Designing a minibinder against the FMN reductase PA1204

The target is PA1204, an NAD(P)H-dependent FMN reductase from Pseudomonas aeruginosa.

Target sequence: MSDDIKVLGISGSLRSGSYNSAALQEAIGLVPPGMSIELADISGIPLYNEDVYALGFPPAVERFREQIRAADALLFATPEYNYSMAGVLKNAIDWASRPPEQPFSGKPAAILGASAGRFGTARAQYHLRQTLVFLDVHPLNKPEVMISSAQNAFDAQGRLLDDKARELIQQQLQALQLWVRRLRG

Starting binder, 89 residues: GLGGDSPEEQRIMARLRAKVAPAKRRLMELVRQAARTGDGKRASDLIDAGANAIYAVAIDLAEKNLSPEVKERFIEELKEIRREAKAAQ

Co-folded model of the target and the binder:
Amino acid sequence: MSDDIKVLGISGSLRSGSYNSAALQEAIGLVPPGMSIELADISGIPLYNEDVYALGFPPAVERFREQIRAADALLFATPEYNYSMAGVLKNAIDWASRPPEQPFSGKPAAILGASAGRFGTARAQYHLRQTLVFLDVHPLNKPEVMISSAQNAFDAQGRLLDDKARELIQQQLQALQLWVRRLRG
Amino acid sequence: GLGGDSPEEQRIMARLRAKVAPAKRRLMELVRQAARTGDGKRASDLIDAGANAIYAVAIDLAEKNLSPEVKERFIEELKEIRREAKAAQ
């Protein structure tokens, strides 16, 4: 029996009303047949400190590591602060990548983002790509999904109004499905 | 001084030590409850809640201005508590 491709969606924003969380919610409804998205919850992950890590993985980190390990692919939705990803996202990645084992290793991925600015988190996405290099994650190169002027792209309920952005997300998920299969061999 | 040398370190250590016994009791109580439930999700939630009680102490310790040696001894104490809890699961 061929299993569906299970994607772990990771929002880099904790606030309610986040455009990036809204984009992930839209992505859930845009998956091609044979794909599903489960959302990660990074809100309970404490600030990384090696003294805490000496005790082992806190439960929230263990759950996140398990979700990564079980996923066939990752979908990052990142905001942009100071030209980079949000600190909460980097912190979750730093925790989840601690030895032993590397749950990220070999994972296909896609990256999207939404911002009120004109660049749609483009700079944050490239910083995230640099981080993922060390972790042996394999993100798609195309299509890039950068939702600019997010205040105009989403309605007050967080639904995506921008048909072109929706099409790009759908194309990205289709490309991700093919990418997963290609990397499996 | 003793155990941390400075009066400030001694006060910090005293406050942290006061938190260990209640956190251990909460952990062991929740692990025991998890062993009695027939619901796997509830059991997992109880074990996580119990572990979080110990991690709250570890996070508090990590944020304090204490020597690495003092922190290491405290962490070893917390590890022993976690091993005891794991054996009870």
């Amino acid at each position: 029996m061929s299993d569906d491709i299970k994607v772990l969606g990771i929002s880099g924003s904790l606030r309610s009303g986040s455009y990036n969380s809204a984009a992930l919610q839209e992505a859930i409804g845009l998956v091609p047949p044979g794909m599903s998205i489960e959302l990660a919850d990074i809100s309970g992950i404490p600030l990384y400190n090696e003294d805490v890590y000496a005790l082992g993985f806190p439960p929230a980190v263990e759950r996140f590591r398990e979700q990564i390990r079980a996923a066939d692919a990752l979908l990052f939705a990142t905001p942009e602060y100071n030209y980079s990803m949000a600190g909460v996202l980097k912190n979750a990645i730093d925790w989840a990548s601690r030895p032993p084992e590397q749950p990220f290793s070999g994972k296909p991925a896609a990256i999207l983002g939404a911002s009120a600015g004109r660049f749609g988190t483009a700079r944050a996405q490239y910083h995230l790509r640099q981080t993922l290099v060390f972790l042996d994650v394999h993100p798609l190169n195309k299509p890039e999904v950068m939702i600019s002027s997010a205040q105009n792209a989403f309605d007050a309920q967080g639904r995506l109004l921008d048909d072109k952005a929706r099409e790009l997300i759908q194309q990205q998920l289709q490309a991700l499905q093919l990418w997963v299969r290609r990397l499996r061999g | 001084g003793l155990g941390g040398d400075s009066p400030e370190e001694q006060r910090i250590m005293a406050r942290l030590r006061a938190k260990v016994a209640p956190a251990k009791r909460r952990l062991m109580e929740l692990v025991r409850q998890a062993a009695r439930t027939g619901d796997g999700k509830r059991a997992s939630d109880l074990i996580d809640a119990g572990a979080n009680a110990i991690y709250a102490v570890a996070i508090d310790l990590a944020e304090k201005n204490l020597s690495p040696e003092v922190k290491e001894r405290f962490i070893e104490e917390l590890k022993e508590i976690r091993r005891e809890a794991k054996a009870a699961q």

The site runs from target P46 to R63, where V52, L55, F57, P58 and P59 form a nonpolar patch flanked by charged residues. The starting binder lays Y55, on helix 2, across this patch, while helix 3 covers target L55 and pairs binder K71 with target D51. All structures and binding outcomes here are computed predictions, not measurements.

Every mutation is in the binder. Each mutant is built on and compared with the current lead, initially the starting design.

1. Problem: A18->E + Y55->F + E63->Q + L78->M: keep or toss, binding-wise? Solution: Keep; predicted binding improves, and this becomes the current lead. Without the tyrosine hydroxyl, binder F55 gives up hydrogen bonds to the target backbone but still covers target V52 and L55 through P59, suggesting that the ring is what matters. Binder M78 only grazes target L55, where leucine packed, and binder positions 18 and 63 make no lasting contact. No single mutation can be credited.

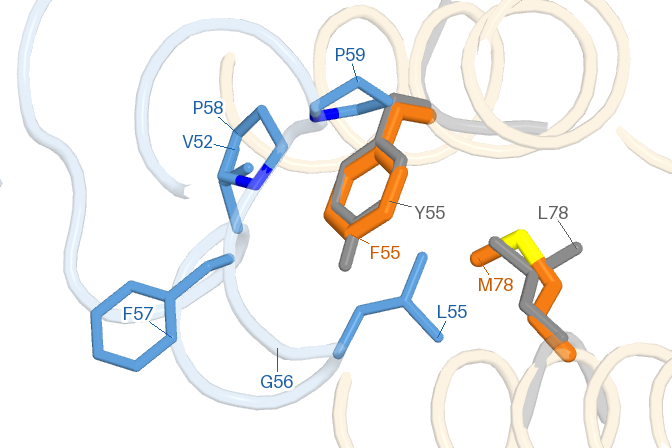
Y55->F and L78->M beside target V52 and L55 through P59, with old side chains gray, new ones orange and target residues blue. Each close-up shows one of several predicted models, with close polar atoms joined by dashes; some don't hold up in repeat predictions, and the text doesn't count them.

2. Problem: Does F55->W + A58->F + I75->M + K79->M strengthen or weaken the complex? Solution: It weakens the modelled complex greatly, leaving no reliable pose. All four original side chains meet target L55, so the larger rings may overcrowd the space around it.

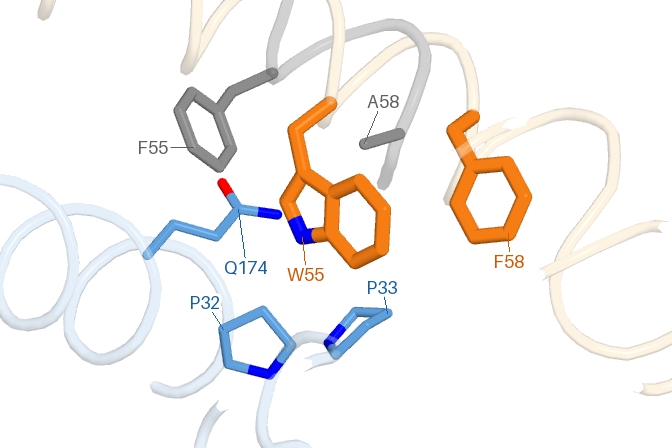
F55->W and A58->F, with the old binder overlaid on the new pose, near target P32, P33 and Q174.

3. Problem: Is D48->Y + N52->V + K79->F + R82->F worth synthesizing for tighter binding? Solution: No, it is predicted to bind far worse. Its placement is uncertain. In the current lead, binder D48 and N52 touch target P59, while K79 and R82 lie against target L55. The replacements cannot reproduce D48's salt bridge to target R63 or R82's hydrogen bond to the target backbone, but the cause is not isolated.

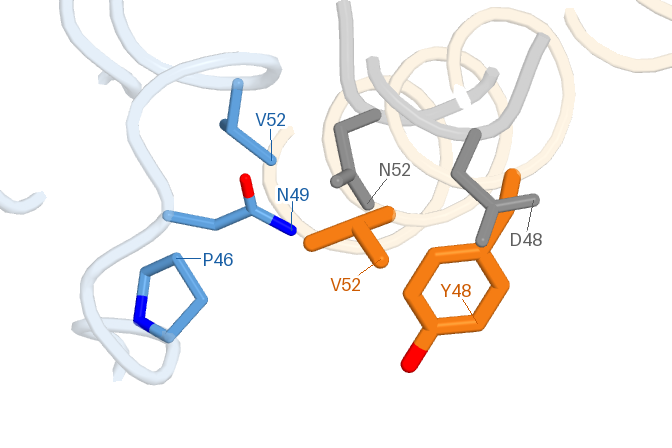
N52->V and D48->Y, with the old binder overlaid on the new pose, near target P46, N49 and V52.

4. Problem: Is D48->V + A51->Y + M78->L worth pursuing? Solution: Not for binding; the prediction is about the same, so the current lead stays. Binder V48 keeps target P59 but loses the salt bridge, Y51 only brushes that proline, and N52 leaves it. On helix 3, L78 regains packing against target L55 and K71 rests against target D51, so gains may offset losses.

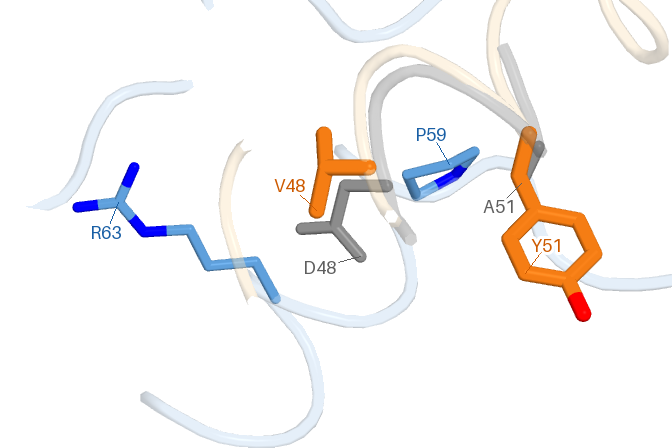
D48->V and A51->Y beside target P59 and R63.

5. Problem: Does D48->E + A51->L + I54->V + I75->F gain or lose affinity? Solution: It loses much of its predicted affinity. No dependable pose emerges. Binder A51 sits against target P59 and I75 against target A54 and L55, so added bulk on both helices may hold the surfaces apart.

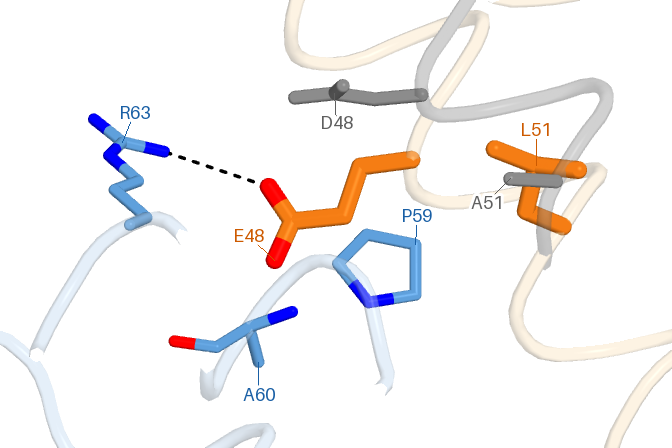
D48->E and A51->L beside target P59, A60 and R63.

6. Problem: I54->V + A62->Y + K71->H + M78->F: keep or toss? Solution: Toss; computed binding worsens sharply, and the binder cannot be placed with confidence. Tyrosine may not fit where binder A62 meets target N49, and a mostly neutral histidine is a poor substitute for lysine opposite target D51. Binder I54 and M78 only skim target L55 beforehand.

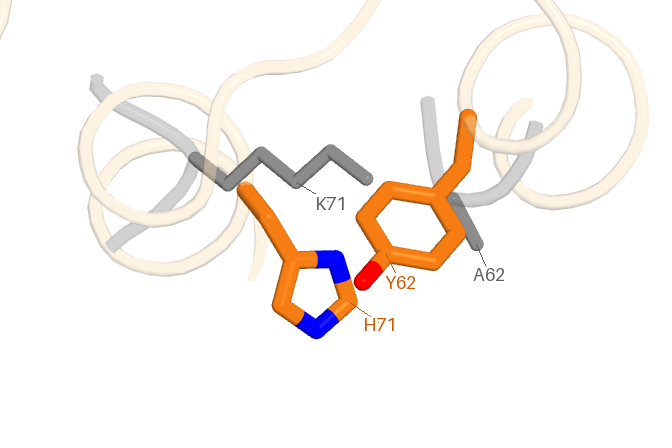
A62->Y and K71->H, with the old binder overlaid on the new pose and no target residue near enough to draw.

7. Problem: Does K71->N + R82->M strengthen or weaken the complex? Solution: It weakens the predicted complex severely. Binder N71 offers target D51 a hydrogen bond in place of a salt bridge, while M82 loses arginine's backbone hydrogen bond and scarcely reaches target L55. Binder A62 and I75 also release target N49 and L55, respectively, suggesting that looser anchoring of helix 3 disturbs the wider interface.

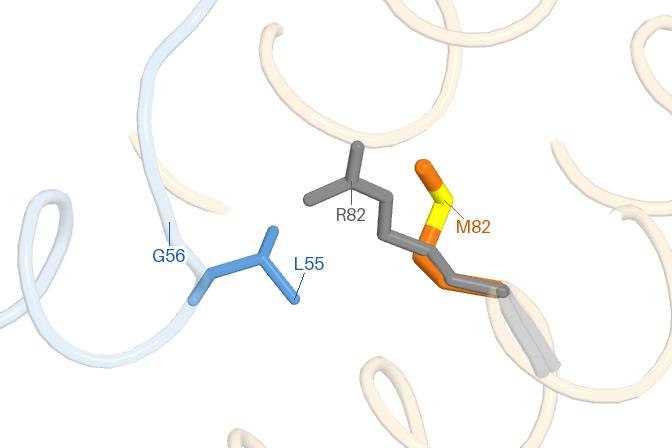
R82->M beside target L55 and G56.

8. Problem: Is Q33->E + F55->W + R82->L worth making if the goal is tighter binding? Solution: No, expected binding is far worse, with no trustworthy pose. Tryptophan may be too large for the patch that binder F55 covers, and leucine cannot supply R82's hydrogen bond to target L55. Binder Q33, on helix 1, has no stable contact to lose.

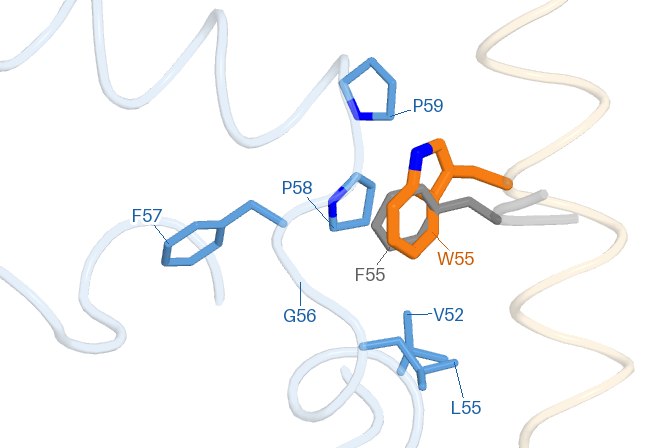
F55->W beside target V52 and L55 through P59.

9. Problem: Is D48->I + A58->V + I75->Y + R82->I worth pursuing for binding? Solution: No, modelled binding is much worse and the pose is unresolved. The polar links from binder D48 and R82 are removed, while positions 58 and 75 grow beside target L55. Crowding there is one plausible cause.

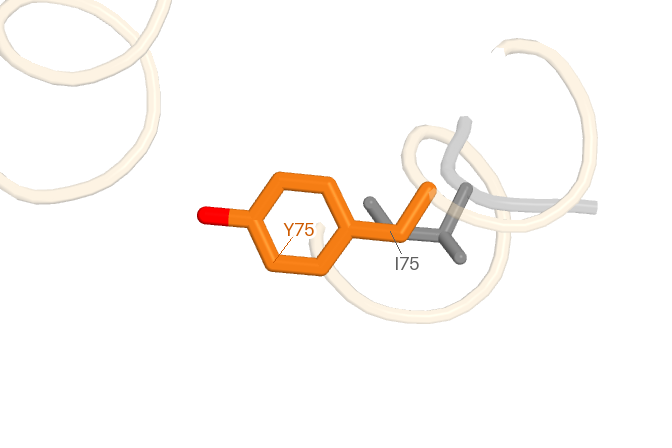
I75->Y, with the old binder overlaid on the new pose and no target residue near enough to draw.

10. Problem: Does N52->Q + A58->F + K71->R gain or lose affinity? Solution: Predicted affinity falls steeply, and no clear docking remains. The mutations at binder 52 and 71 conserve the chemistry facing target P59 and D51. Suspicion therefore falls, without proof, on the ring replacing binder A58 next to target V52 and L55.

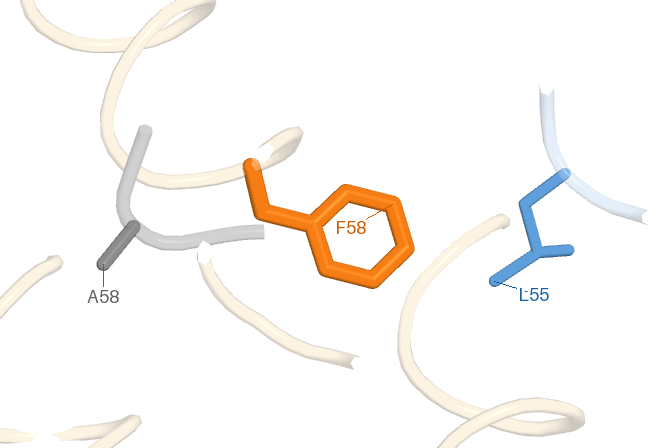
A58->F, with the old binder overlaid on the new pose, near target L55.

11. Problem: G1->H + A14->E + A58->L + R82->F: keep or toss? Solution: Toss; predicted binding is far worse. Binder L58 packs against target V52 and L55, which alanine hardly reaches, and binder S44 gains a hydrogen bond to target R63. However, binder A62 loses target N49, and I75 shifts from target L55 to D51, as though leucine displaces its neighbours. Binder F82 meets target L55 without arginine's hydrogen bond, and positions 1 and 14 stay uninvolved.

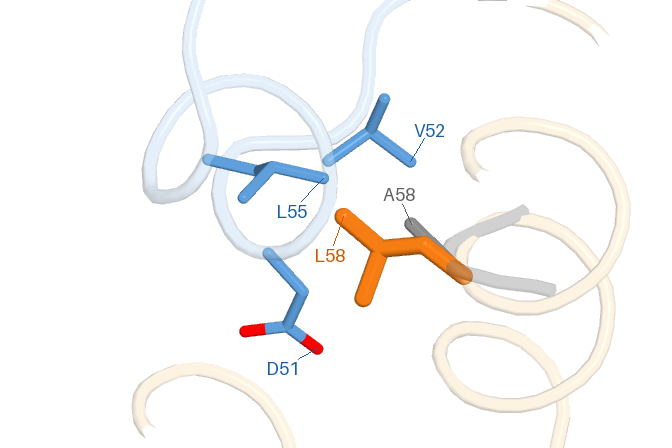
A58->L beside target D51, V52 and L55.

12. Problem: Does F55->Y + Q63->E strengthen or weaken the complex? Solution: It weakens the computed complex greatly, giving no reliable pose. Both mutations restore starting residues, returning a hydroxyl to the central ring and a negative charge to a position with no steady contact. The starting design docks with both, so the contacts do not explain this result.

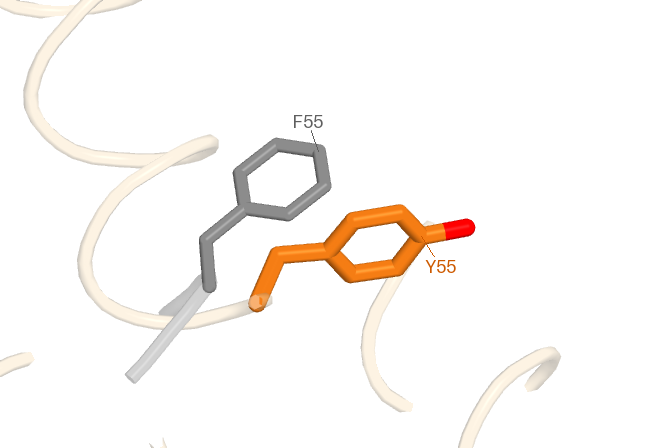
F55->Y, with the old binder overlaid on the new pose and no target residue near enough to draw.

13. Problem: Is A49->E + A51->K + A53->L worth synthesizing for tighter binding? Solution: Likely yes, though the predicted gain is slight; it becomes the current lead. Binder K51 keeps alanine's contact with target P59 and reaches target E62 to form a salt bridge. That pairing may help, although binder E49 and L53, which make no steady contact, could act through helix 2 itself.

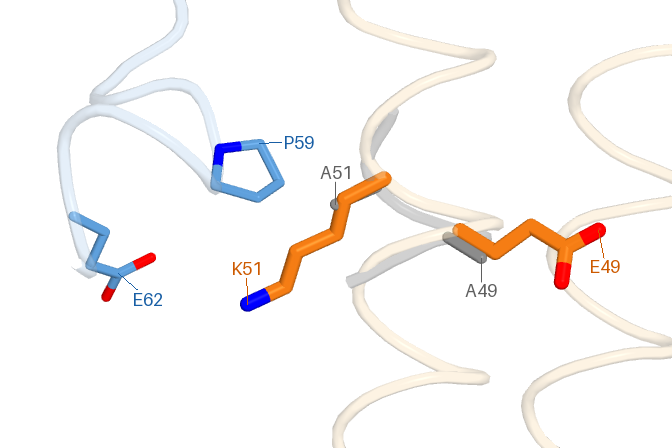
A51->K and A49->E with target P59 and E62.

14. Problem: Is V20->R + R82->F worth pursuing for binding? Solution: Yes, it is predicted to bind better and becomes the current lead. Binder F82 lies against target L55, a good nonpolar match, without arginine's hydrogen bond. The salt bridges from binder D48 and K51 also disappear, so they seem dispensable. Binder R20, on helix 1, has no lasting contact but may contribute indirectly. F82 also appears in mutants 3 and 11, whose losses may therefore reflect the accompanying mutations.

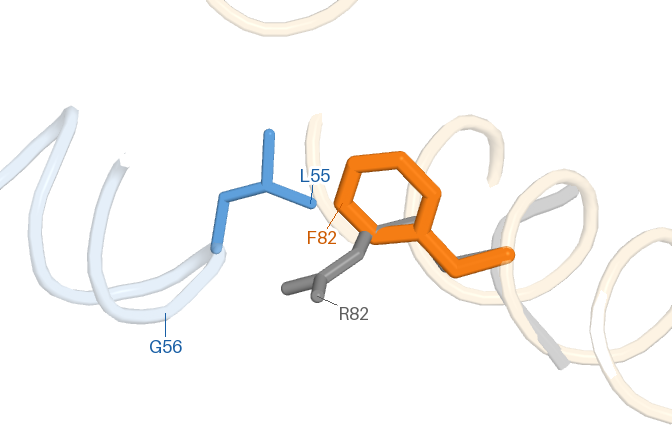
R82->F beside target L55 and G56.

15. Problem: Does F55->R + M78->W gain or lose affinity? Solution: It loses heavily in predicted affinity and has no convincing pose. Arginine brings a charge to the nonpolar patch that binder F55 covers, and tryptophan adds bulk where M78 now rests against target L55. Either could disrupt the fit.

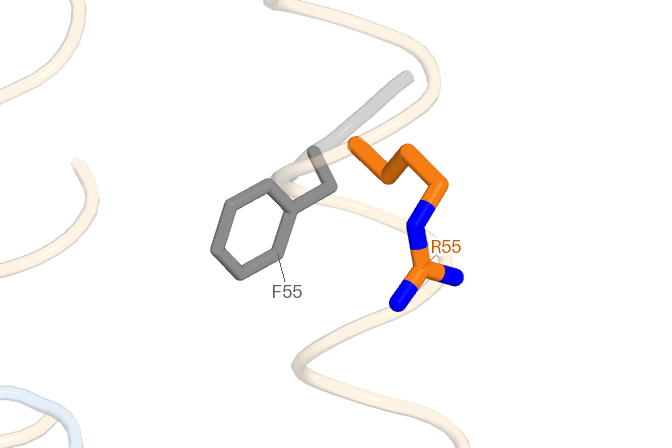
F55->R, with the old binder overlaid on the new pose and no target residue near enough to draw.

16. Problem: M13->Q + L27->M + A58->L + Q63->E: keep or toss? Solution: Toss; modelled binding worsens greatly. Binder L58 again presses against target V52 and L55 while I75 moves from target L55 to D51, supporting the idea of crowding. Binder K79 loses its hydrogen bond to the backbone of target A54, though D48 regains its salt bridge. The other mutated positions make no steady contact.

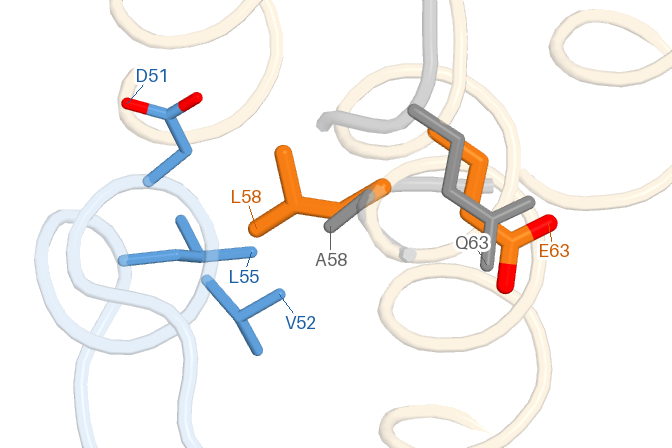
A58->L and Q63->E with target D51, V52 and L55.

17. Problem: Does F55->L + A58->V strengthen or weaken the complex? Solution: It weakens the predicted complex by a wide margin. Leucine at binder 55 retains only target L55 and P58 from the ring's broad footprint. Binder V58 packs against target V52 and L55, but binder I59 loses target V52, I75 trades target A54 for D51, and K79's hydrogen bond goes. Extra packing at 58 apparently cannot replace the ring.

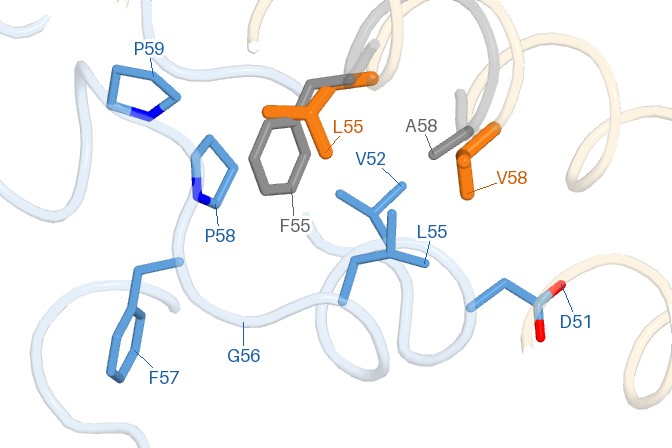
F55->L and A58->V beside target D51, V52 and L55 through P59.

The best design is mutant 14, which carries forward the mutations of mutants 1 and 13. It is predicted to bind far better than the start, with a confidently modelled interface.

Final sequence: GLGGDSPEEQRIMARLREKRAPAKRRLMELVRQAARTGDGKRASDLIDEGKNLIFAVAIDLAQKNLSPEVKERFIEEMKEIFREAKAAQ

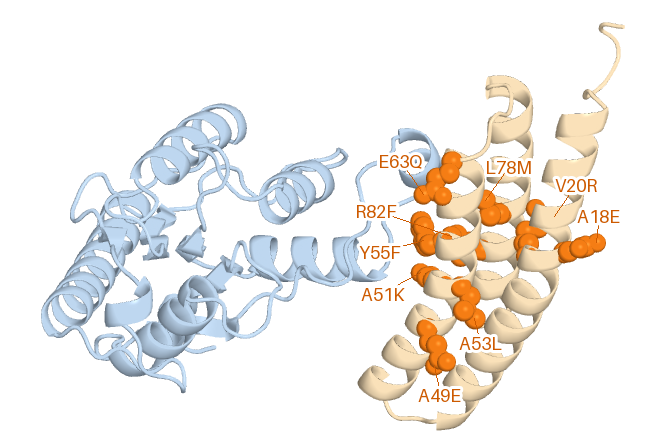
The final complex, with the target pale blue, the binder pale orange and side chains that differ from the start as orange spheres.

For this target, the predictions favor phenylalanine at binder 55, spread over target V52 and L55 through P59. They also favor surrounding target L55 with nonpolar surface from binder I75, M78, F82 and the long side chain of K79, which hydrogen-bonds to the backbone of target A54.

At one edge, the favored binder keeps I59 against target P46 and V52, a small A62 against target N49 and D51, and K71 paired with that aspartate. At the other, binder D48, K51 and N52 border target P59, where salt bridges appear optional.

The predictions argue against enlarging binder A58 or replacing F55, K71 or I75. Every mutant that does so fares far worse, although each carries other mutations too. Preserving the fit around target L55 appears to matter more than adding contacts beside it.